Designing a minibinder against a HutD family protein

The surface this binder covered was a patch of beta strands and adjoining loops on a HutD family protein from Oscillospiraceae. Valine and leucine side chains lay across it, flanked by glutamates and arginines. The binder, 84 residues long, met it with two helices.

The target sequence: MIQLYRKEHFTAARWAGGTTTQLLILPPDGSYAERTFWVRLSTATVEQARSTFTPLPGIQRELMVLAGSVVLEHRGHHTAALRPYQSDRFDGGWETVSEGVATDLNLMCQNGATGSLTHLPLTAGSETELGAGEQLALYCAAGSCTAVCRGELVELRPGDLLYTDEACLLRAAADADLVAARFALPADAGQKRVHRGGDAHV

The starting binder: NLKEKMEQIIFYLKALVRLFKFLIEEIKELIEVIKEYEEEKNSKKPDEEEIKELEEEIEELKKEIKSVINQINLVIELIIEELQ

Structure prediction before any mutation:
Amino acid sequence: MIQLYRKEHFTAARWAGGTTTQLLILPPDGSYAERTFWVRLSTATVEQARSTFTPLPGIQRELMVLAGSVVLEHRGHHTAALRPYQSDRFDGGWETVSEGVATDLNLMCQNGATGSLTHLPLTAGSETELGAGEQLALYCAAGSCTAVCRGELVELRPGDLLYTDEACLLRAAADADLVAARFALPADAGQKRVHRGGDAHV
Amino acid sequence: NLKEKMEQIIFYLKALVRLFKFLIEEIKELIEVIKEYEEEKNSKKPDEEEIKELEEEIEELKKEIKSVINQINLVIELIIEELQ
């Protein structure tokens, strides 16, 4: 499976301290507001110097700065100072305050899903192979690259998301910054159909 | 520069290798589904719902195969463009 989402596909929503943009939610009919998801990936702008996070009990989070900087204070737990492409993992149910103005990427996992964010810096002229395995959402934060995955050759531009479980070969003509969100879904999450099953009707 | 263009062509050639390997996999899948379709259609008690599902799967695989062939053609055009 391979799905390419262009930047213009996404819709930003405003909140008191900035914006948030949902990039991916699984299952696709899941809802952030109702907490009916395994995985949610989003970007956000934090336009206020100090922001209090909404507690999200039962949700594991990773926040990576893309531009600017923040300090996350998790009351009774830890403090993390983040520059671009640094991340912090925390429990969504913690009391969290951010200080600083930034753009960031957020991965939320619950209900048996797990995941992580990794910065993938691409140098000009480089080729990078990403293996098959866990599900991958590849976000282009800066620059561009060409990807060949499964039966397609595509160009990733800033703000685009490539969602796949297939191996990819990437090439960057100029410096680029990607972020790989890798995650594992619960065992009964969707299956790729290659031929008819024996008896199950879903 | 010319060196960078030649490196880009090498990447496109690597992409073609991957696309042809995938095309072969898709054609093998289509052959398997056609075999399943023929077996069901020639059985003593053919399941009409299963036959219809297999016919739909065959048409979907044909569309995917055509799409991969179109991608191969696009990559070939990109290589030619780099040589201009």

All structures here were predicted by computer, and all outcomes were calculated from their interfaces rather than measured.

At the start, the binder's first helix laid Phe11, Ala15, Arg18, Leu19 and Phe22 across the region around target Val148 and Leu169. Its second helix brought Gln71 and Val75 to target Leu153. Each step was compared with the working design, meaning the best one up to that point.

Step 1. For Ala15 to Arg, the model predicted greatly impaired binding. The alanine's methyl group had rested against target Val148, in the middle of the interface, and with arginine the binder could not be placed reliably. A long, charged side chain probably had no room there. The starting design stayed.

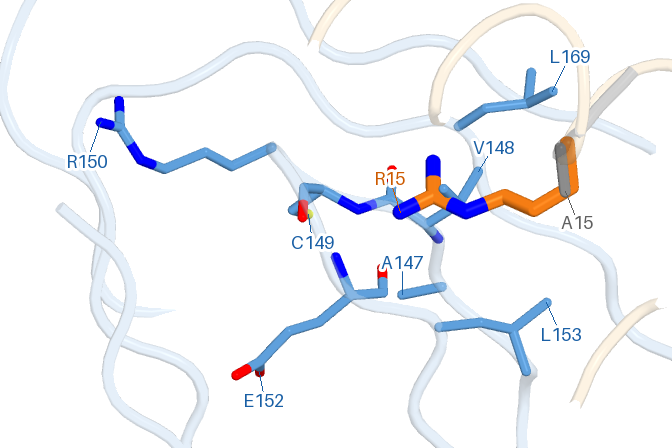
Ala15 to Arg, overlaid on the earlier pose, with the old side chain in gray, the new one in orange and target residues, including Val148 and Leu153, in blue. Throughout, dashed lines are the polar contacts of just the one model drawn; the discussion ignores those that don't recur across predictions.

Step 2. With Arg18 to Trp, Glu40 to Lys and Gln71 to His, computed affinity improved. Arg18 had formed a salt bridge with target Glu129 while touching Val148 and Leu169. Tryptophan gave up the charge pair but still touched those residues, and extended to target Ala167 and Cys168. His71 kept glutamine's hydrogen bond to the backbone of target Leu153, and position 40 lay off the interface. The broad indole ring was the likeliest contributor, though it was not tested alone. All three changes entered the working design.

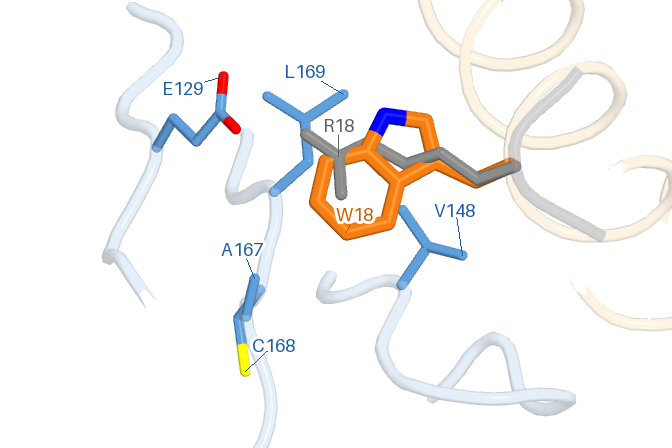
Arg18 to Trp, with target Glu129, Val148, Ala167, Cys168 and Leu169.

Step 3. After Glu25 to Asn, Glu26 to Gln and Val68 to Ala, predicted recognition of the target was better. Position 25 made no lasting contact, and Gln26 only grazed target Arg150. On the second helix, Ala68 largely gave up valine's contact with target Gly151, which binder His71 now reached, while Ala15 slipped off target Val148. The smaller residue may have let the helix settle differently against the loop, but the credit could not be divided. All three were kept.

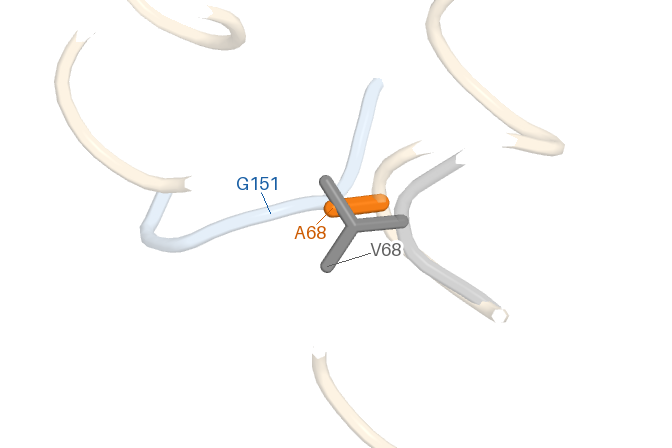
Val68 to Ala, beside target Gly151.

Step 4. One would expect the Val75 to Gly variant to bind more tightly than the working design. Glycine scarcely reached target Leu153, where valine had rested, and binder Tyr12 lost that leucine too. In exchange, Ala15 regained target Val148, and Trp18 formed a hydrogen bond to the backbone of target Arg150. Removing bulk from the second helix perhaps seated the first one better, despite glycine's usual cost to a helix. This change was carried forward.

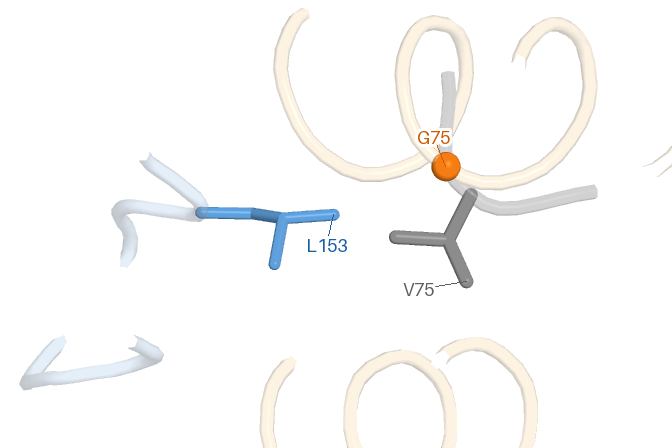
Val75 to Gly, beside target Leu153.

Step 5. For Lys3 to Ile, Lys40 to Glu and Leu61 to Ile, the model indicated essentially unaltered binding. None of these positions engaged the target before or after, which also suggested that Lys40 had mattered little in step 2. The changes were not kept.

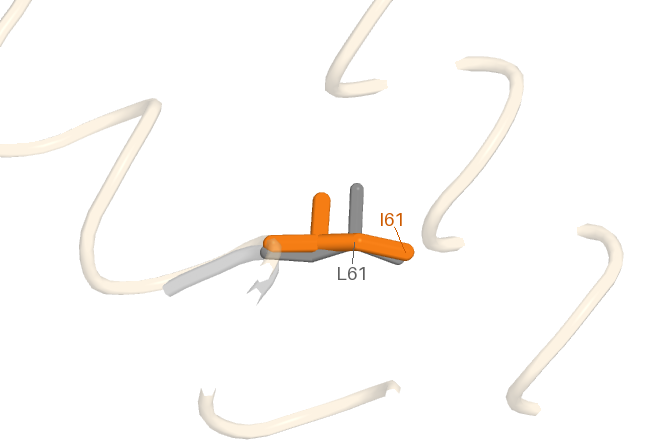
Leu61 to Ile, with no target residue near enough to draw.

Step 6. With Trp18 to Arg, Lys35 to Glu and His71 to Asn, affinity declined in silico. Arg18 recovered the salt bridge to target Glu129 but lost Ala167, Cys168 and the backbone bond to Arg150. Asn71 made new hydrogen bonds to target Gly151 and Glu152, and position 35 stayed clear of the target. The added polar contacts apparently could not replace what the rings had supplied, and the working design stood.

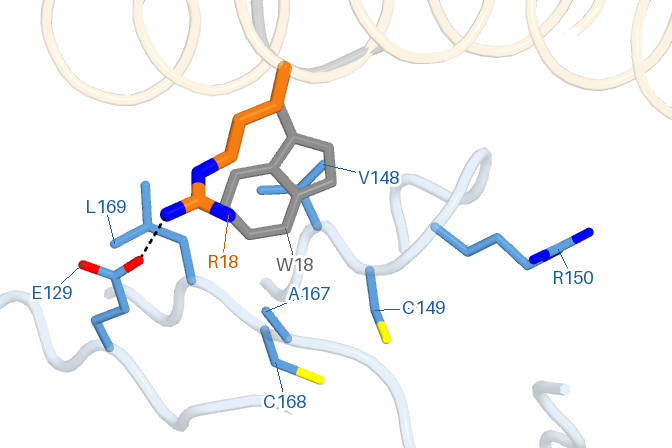
Trp18 to Arg, with target residues including Glu129, Arg150, Ala167 and Cys168.

Step 7. In the variant with Glu7 to Ser, Trp18 to Arg and Ser67 to Tyr, modelled recognition was poorer. Arg18 made the same trade as before, and Ser7 gave up a salt bridge to target Arg171, although Tyr67 gained contact with target Glu152. Two rejected variants now shared the return to arginine, strengthening the case for tryptophan without isolating it.

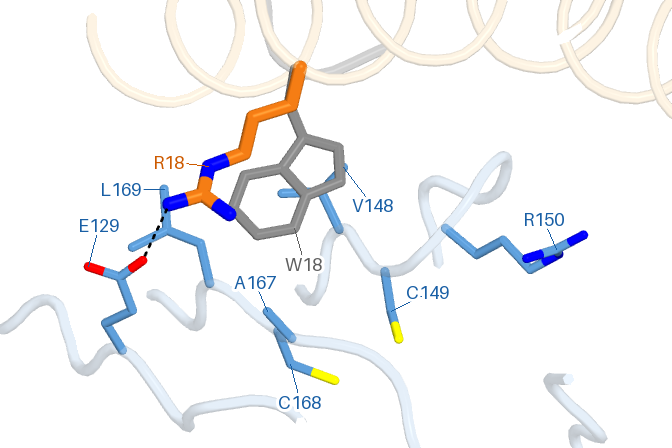
Trp18 to Arg, shown against target Glu129, Val148, Leu169 and their neighbours.

Step 8. Glu7 to Tyr, Glu64 to Gln and Ala68 to Asp gave a variant expected to bind more weakly. The two glutamates had paired with target Arg171 and Arg150, respectively, and both salt bridges disappeared. Asp68, like alanine, only brushed target Gly151. Losing both charge pairs together was a plausible cause, and the variant was set aside.

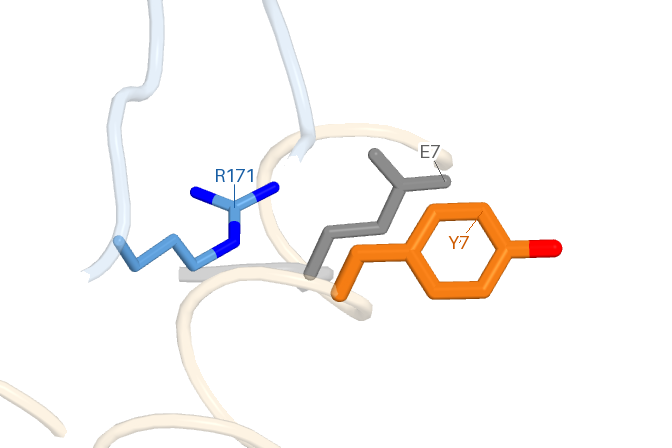
Glu7 to Tyr, beside target Arg171.

Step 9. For Glu4 to Trp, Glu7 to Asn and Phe11 to Tyr, the model returned about the same binding. Tyr11 kept most of phenylalanine's contacts and added hydrogen bonds to the target backbone at Thr146, Val148 and Leu169, while Trp4 reached target Ala173. However, the salt bridge to target Arg171 went, as did Trp18's bond to target Arg150. Gains and losses may have cancelled, and the working design was retained.

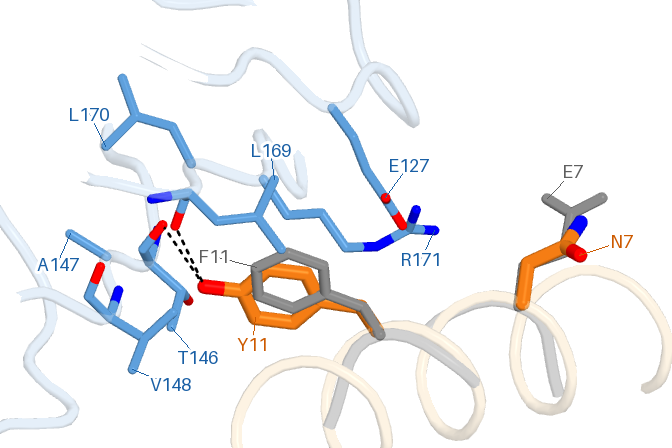
Phe11 to Tyr and Glu7 to Asn, with the old binder overlaid on the new pose, near target Thr146, Val148, Leu169 and Arg171.

Step 10. With Phe11 to Lys, Ala68 to Thr and His71 to Lys, computed affinity fell far below that of the working design. Phe11 had nestled among target Glu127, Thr146, Leu169, Leu170 and Arg171, and His71 had bonded to the backbone of target Leu153. No dependable pose emerged, so there were no new contacts to read. A charge in the phenyl ring's place was one reasonable suspect. All three changes were dropped.

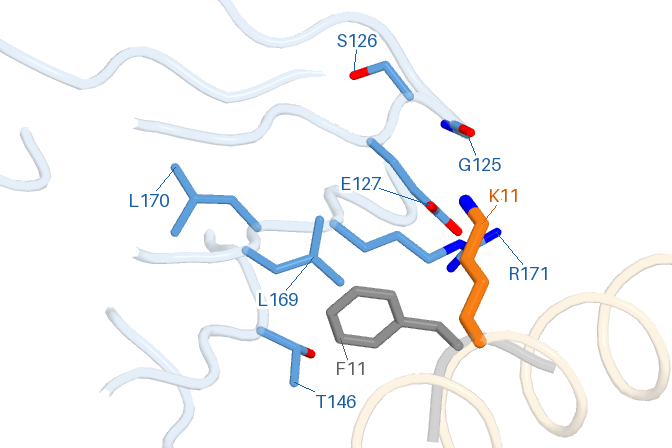
Phe11 to Lys, overlaid on the earlier pose, near target Glu127, Thr146, Leu169 and Arg171.

Step 11. After Glu7 to Ser, Trp18 to Tyr and Gln26 to Val, predicted recognition was poorer. Tyr18 still covered target Val148, Ala167 and Leu169, but missed Cys168 and the Arg150 backbone. Ser7 again lost the charge pair with target Arg171, and Val26 made no lasting contact. The smaller ring may have been an incomplete substitute, although the missing salt bridge could also have counted. Nothing was kept.

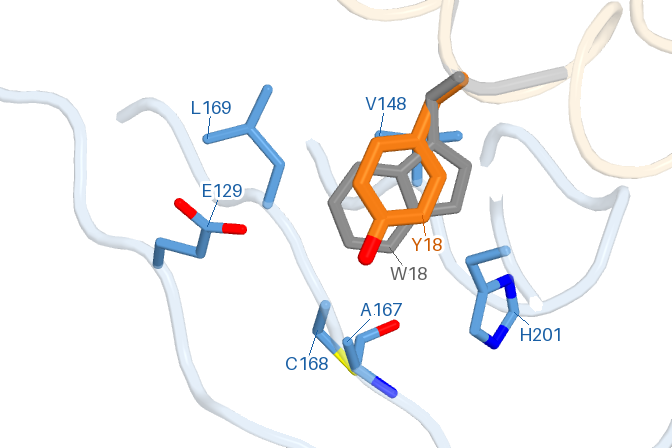
Trp18 to Tyr, with the old binder overlaid on the new pose, near target Val148, Ala167, Cys168 and Leu169.

Step 12. One would expect the Ile31 to Pro variant to bind about as tightly as the working design. Neither residue engaged the target from this spot in the first helix. Proline usually disrupts helices, so an unchanged interface offered little assurance about folding. Isoleucine stayed.

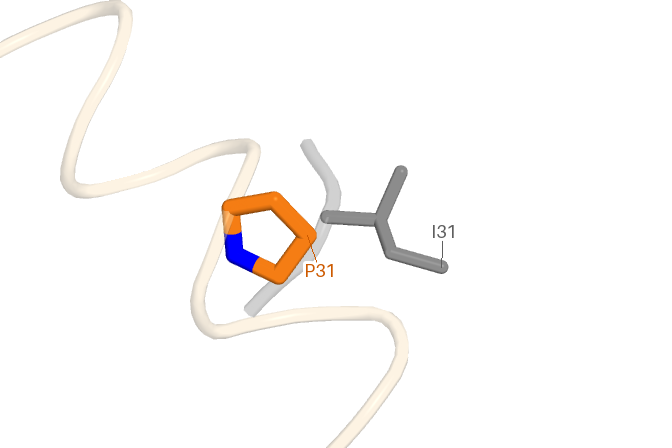
Ile31 to Pro, with no target residue close enough to show.

Step 13. For Phe11 to Glu, the model predicted impaired binding. Glutamate formed a salt bridge with target Arg171 and touched Ala172 and Ala173, abandoning the ring's site around Thr146 and Leu169. Binder Lys14 lost its salt bridge to target Glu127, Gln8 its hydrogen bond to target Arg171, and Ala15 its contact with target Val148. Because this change came alone, it offered the clearest evidence that the ring helped position the helix. Phenylalanine remained.

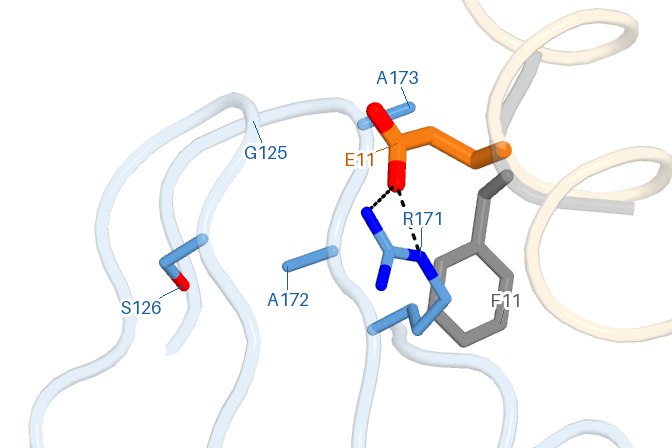
Phe11 to Glu, with the old binder overlaid on the new pose, near target Arg171, Ala172 and Ala173.

Step 14. With Trp18 to Tyr, Phe22 to Thr and Ala68 to Thr, affinity dropped steeply in silico. Tyr18 left target Leu169 and bonded to the backbone of Arg150 and Ala167. Thr22 also bonded to target Arg150 but lost phenylalanine's contact with Gly151, which binder Thr68 now touched. As in step 6, extra hydrogen bonds seemed a poor exchange for aromatic coverage. The variant was discarded.

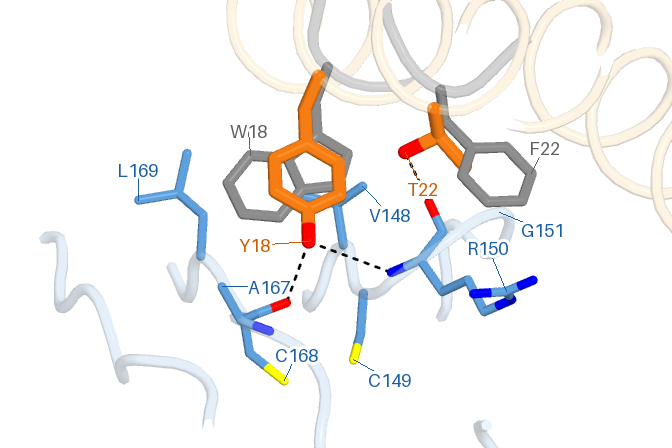
Trp18 to Tyr and Phe22 to Thr, with target residues including Arg150, Gly151, Ala167 and Leu169.

Step 15. In the Lys3 to Ile variant, modelled recognition was intact. This position near the start of the first helix held no contact with either side chain, in agreement with step 5. The working design kept lysine.

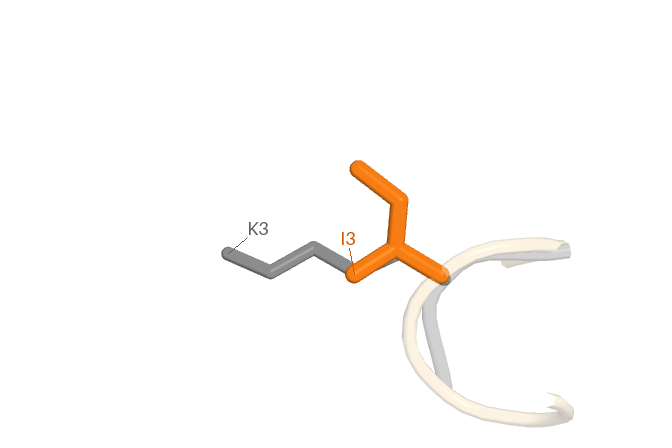
Lys3 to Ile, with the old binder overlaid on the new pose and no target residue near enough to draw.

Step 16. Glu7 to Trp, Ala15 to Leu and Phe22 to Tyr gave a variant expected to bind far more weakly. The original residues had met target Arg171, Val148 and the loop at Arg150 and Gly151, respectively, and the variant found no trustworthy placement. The echo of step 1 suggested that even a nonpolar side chain could crowd position 15, though the other changes may have contributed. None was adopted.

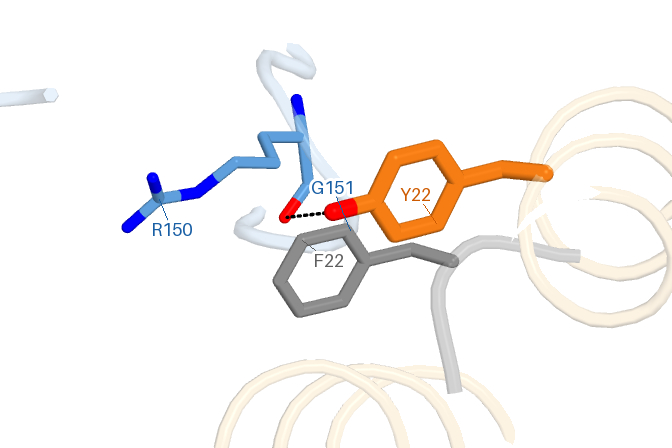
Phe22 to Tyr, beside target Arg150 and Gly151.

The best design overall was the one reached in step 4, with a confidently modelled interface and far better predicted binding than the start. It carried Arg18 to Trp, Glu25 to Asn, Glu26 to Gln, Glu40 to Lys, Val68 to Ala, Gln71 to His and Val75 to Gly.

Its sequence: NLKEKMEQIIFYLKALVWLFKFLINQIKELIEVIKEYEEKKNSKKPDEEEIKELEEEIEELKKEIKSAINHINLGIELIIEELQ

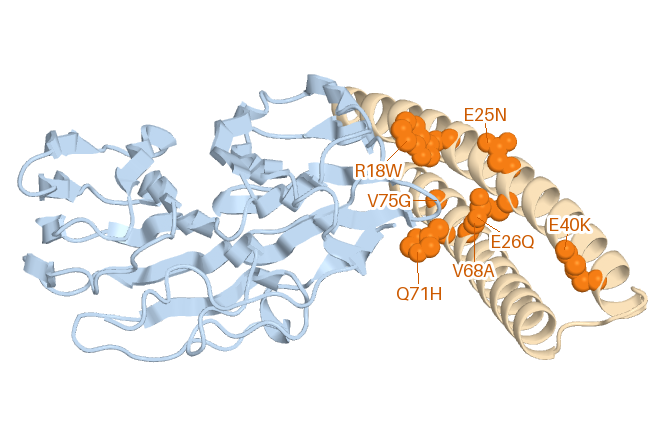
The whole final complex, with the target in pale blue, the binder in pale orange and side chains that differ from the start as orange spheres.

So what did this target want? The predictions favored a nonpolar stripe along the binder's first helix: an aromatic ring at 11, a small alanine at 15, tryptophan at 18 over target Val148 and Leu169, and Leu19 and Phe22 toward the loop at target Gly151. Around that stripe, binder Glu7, Lys14 and Glu64 paired with target Arg171, Glu127 and Arg150. On the second helix, the predictions favored glycine at 75 and, less certainly, alanine at 68 and histidine at 71, bonded to the backbone of target Leu153. They argued against bulk at 15, charge at 11, removing both glutamate salt bridges together, and trading the large rings at 18 and 22 for polar contacts.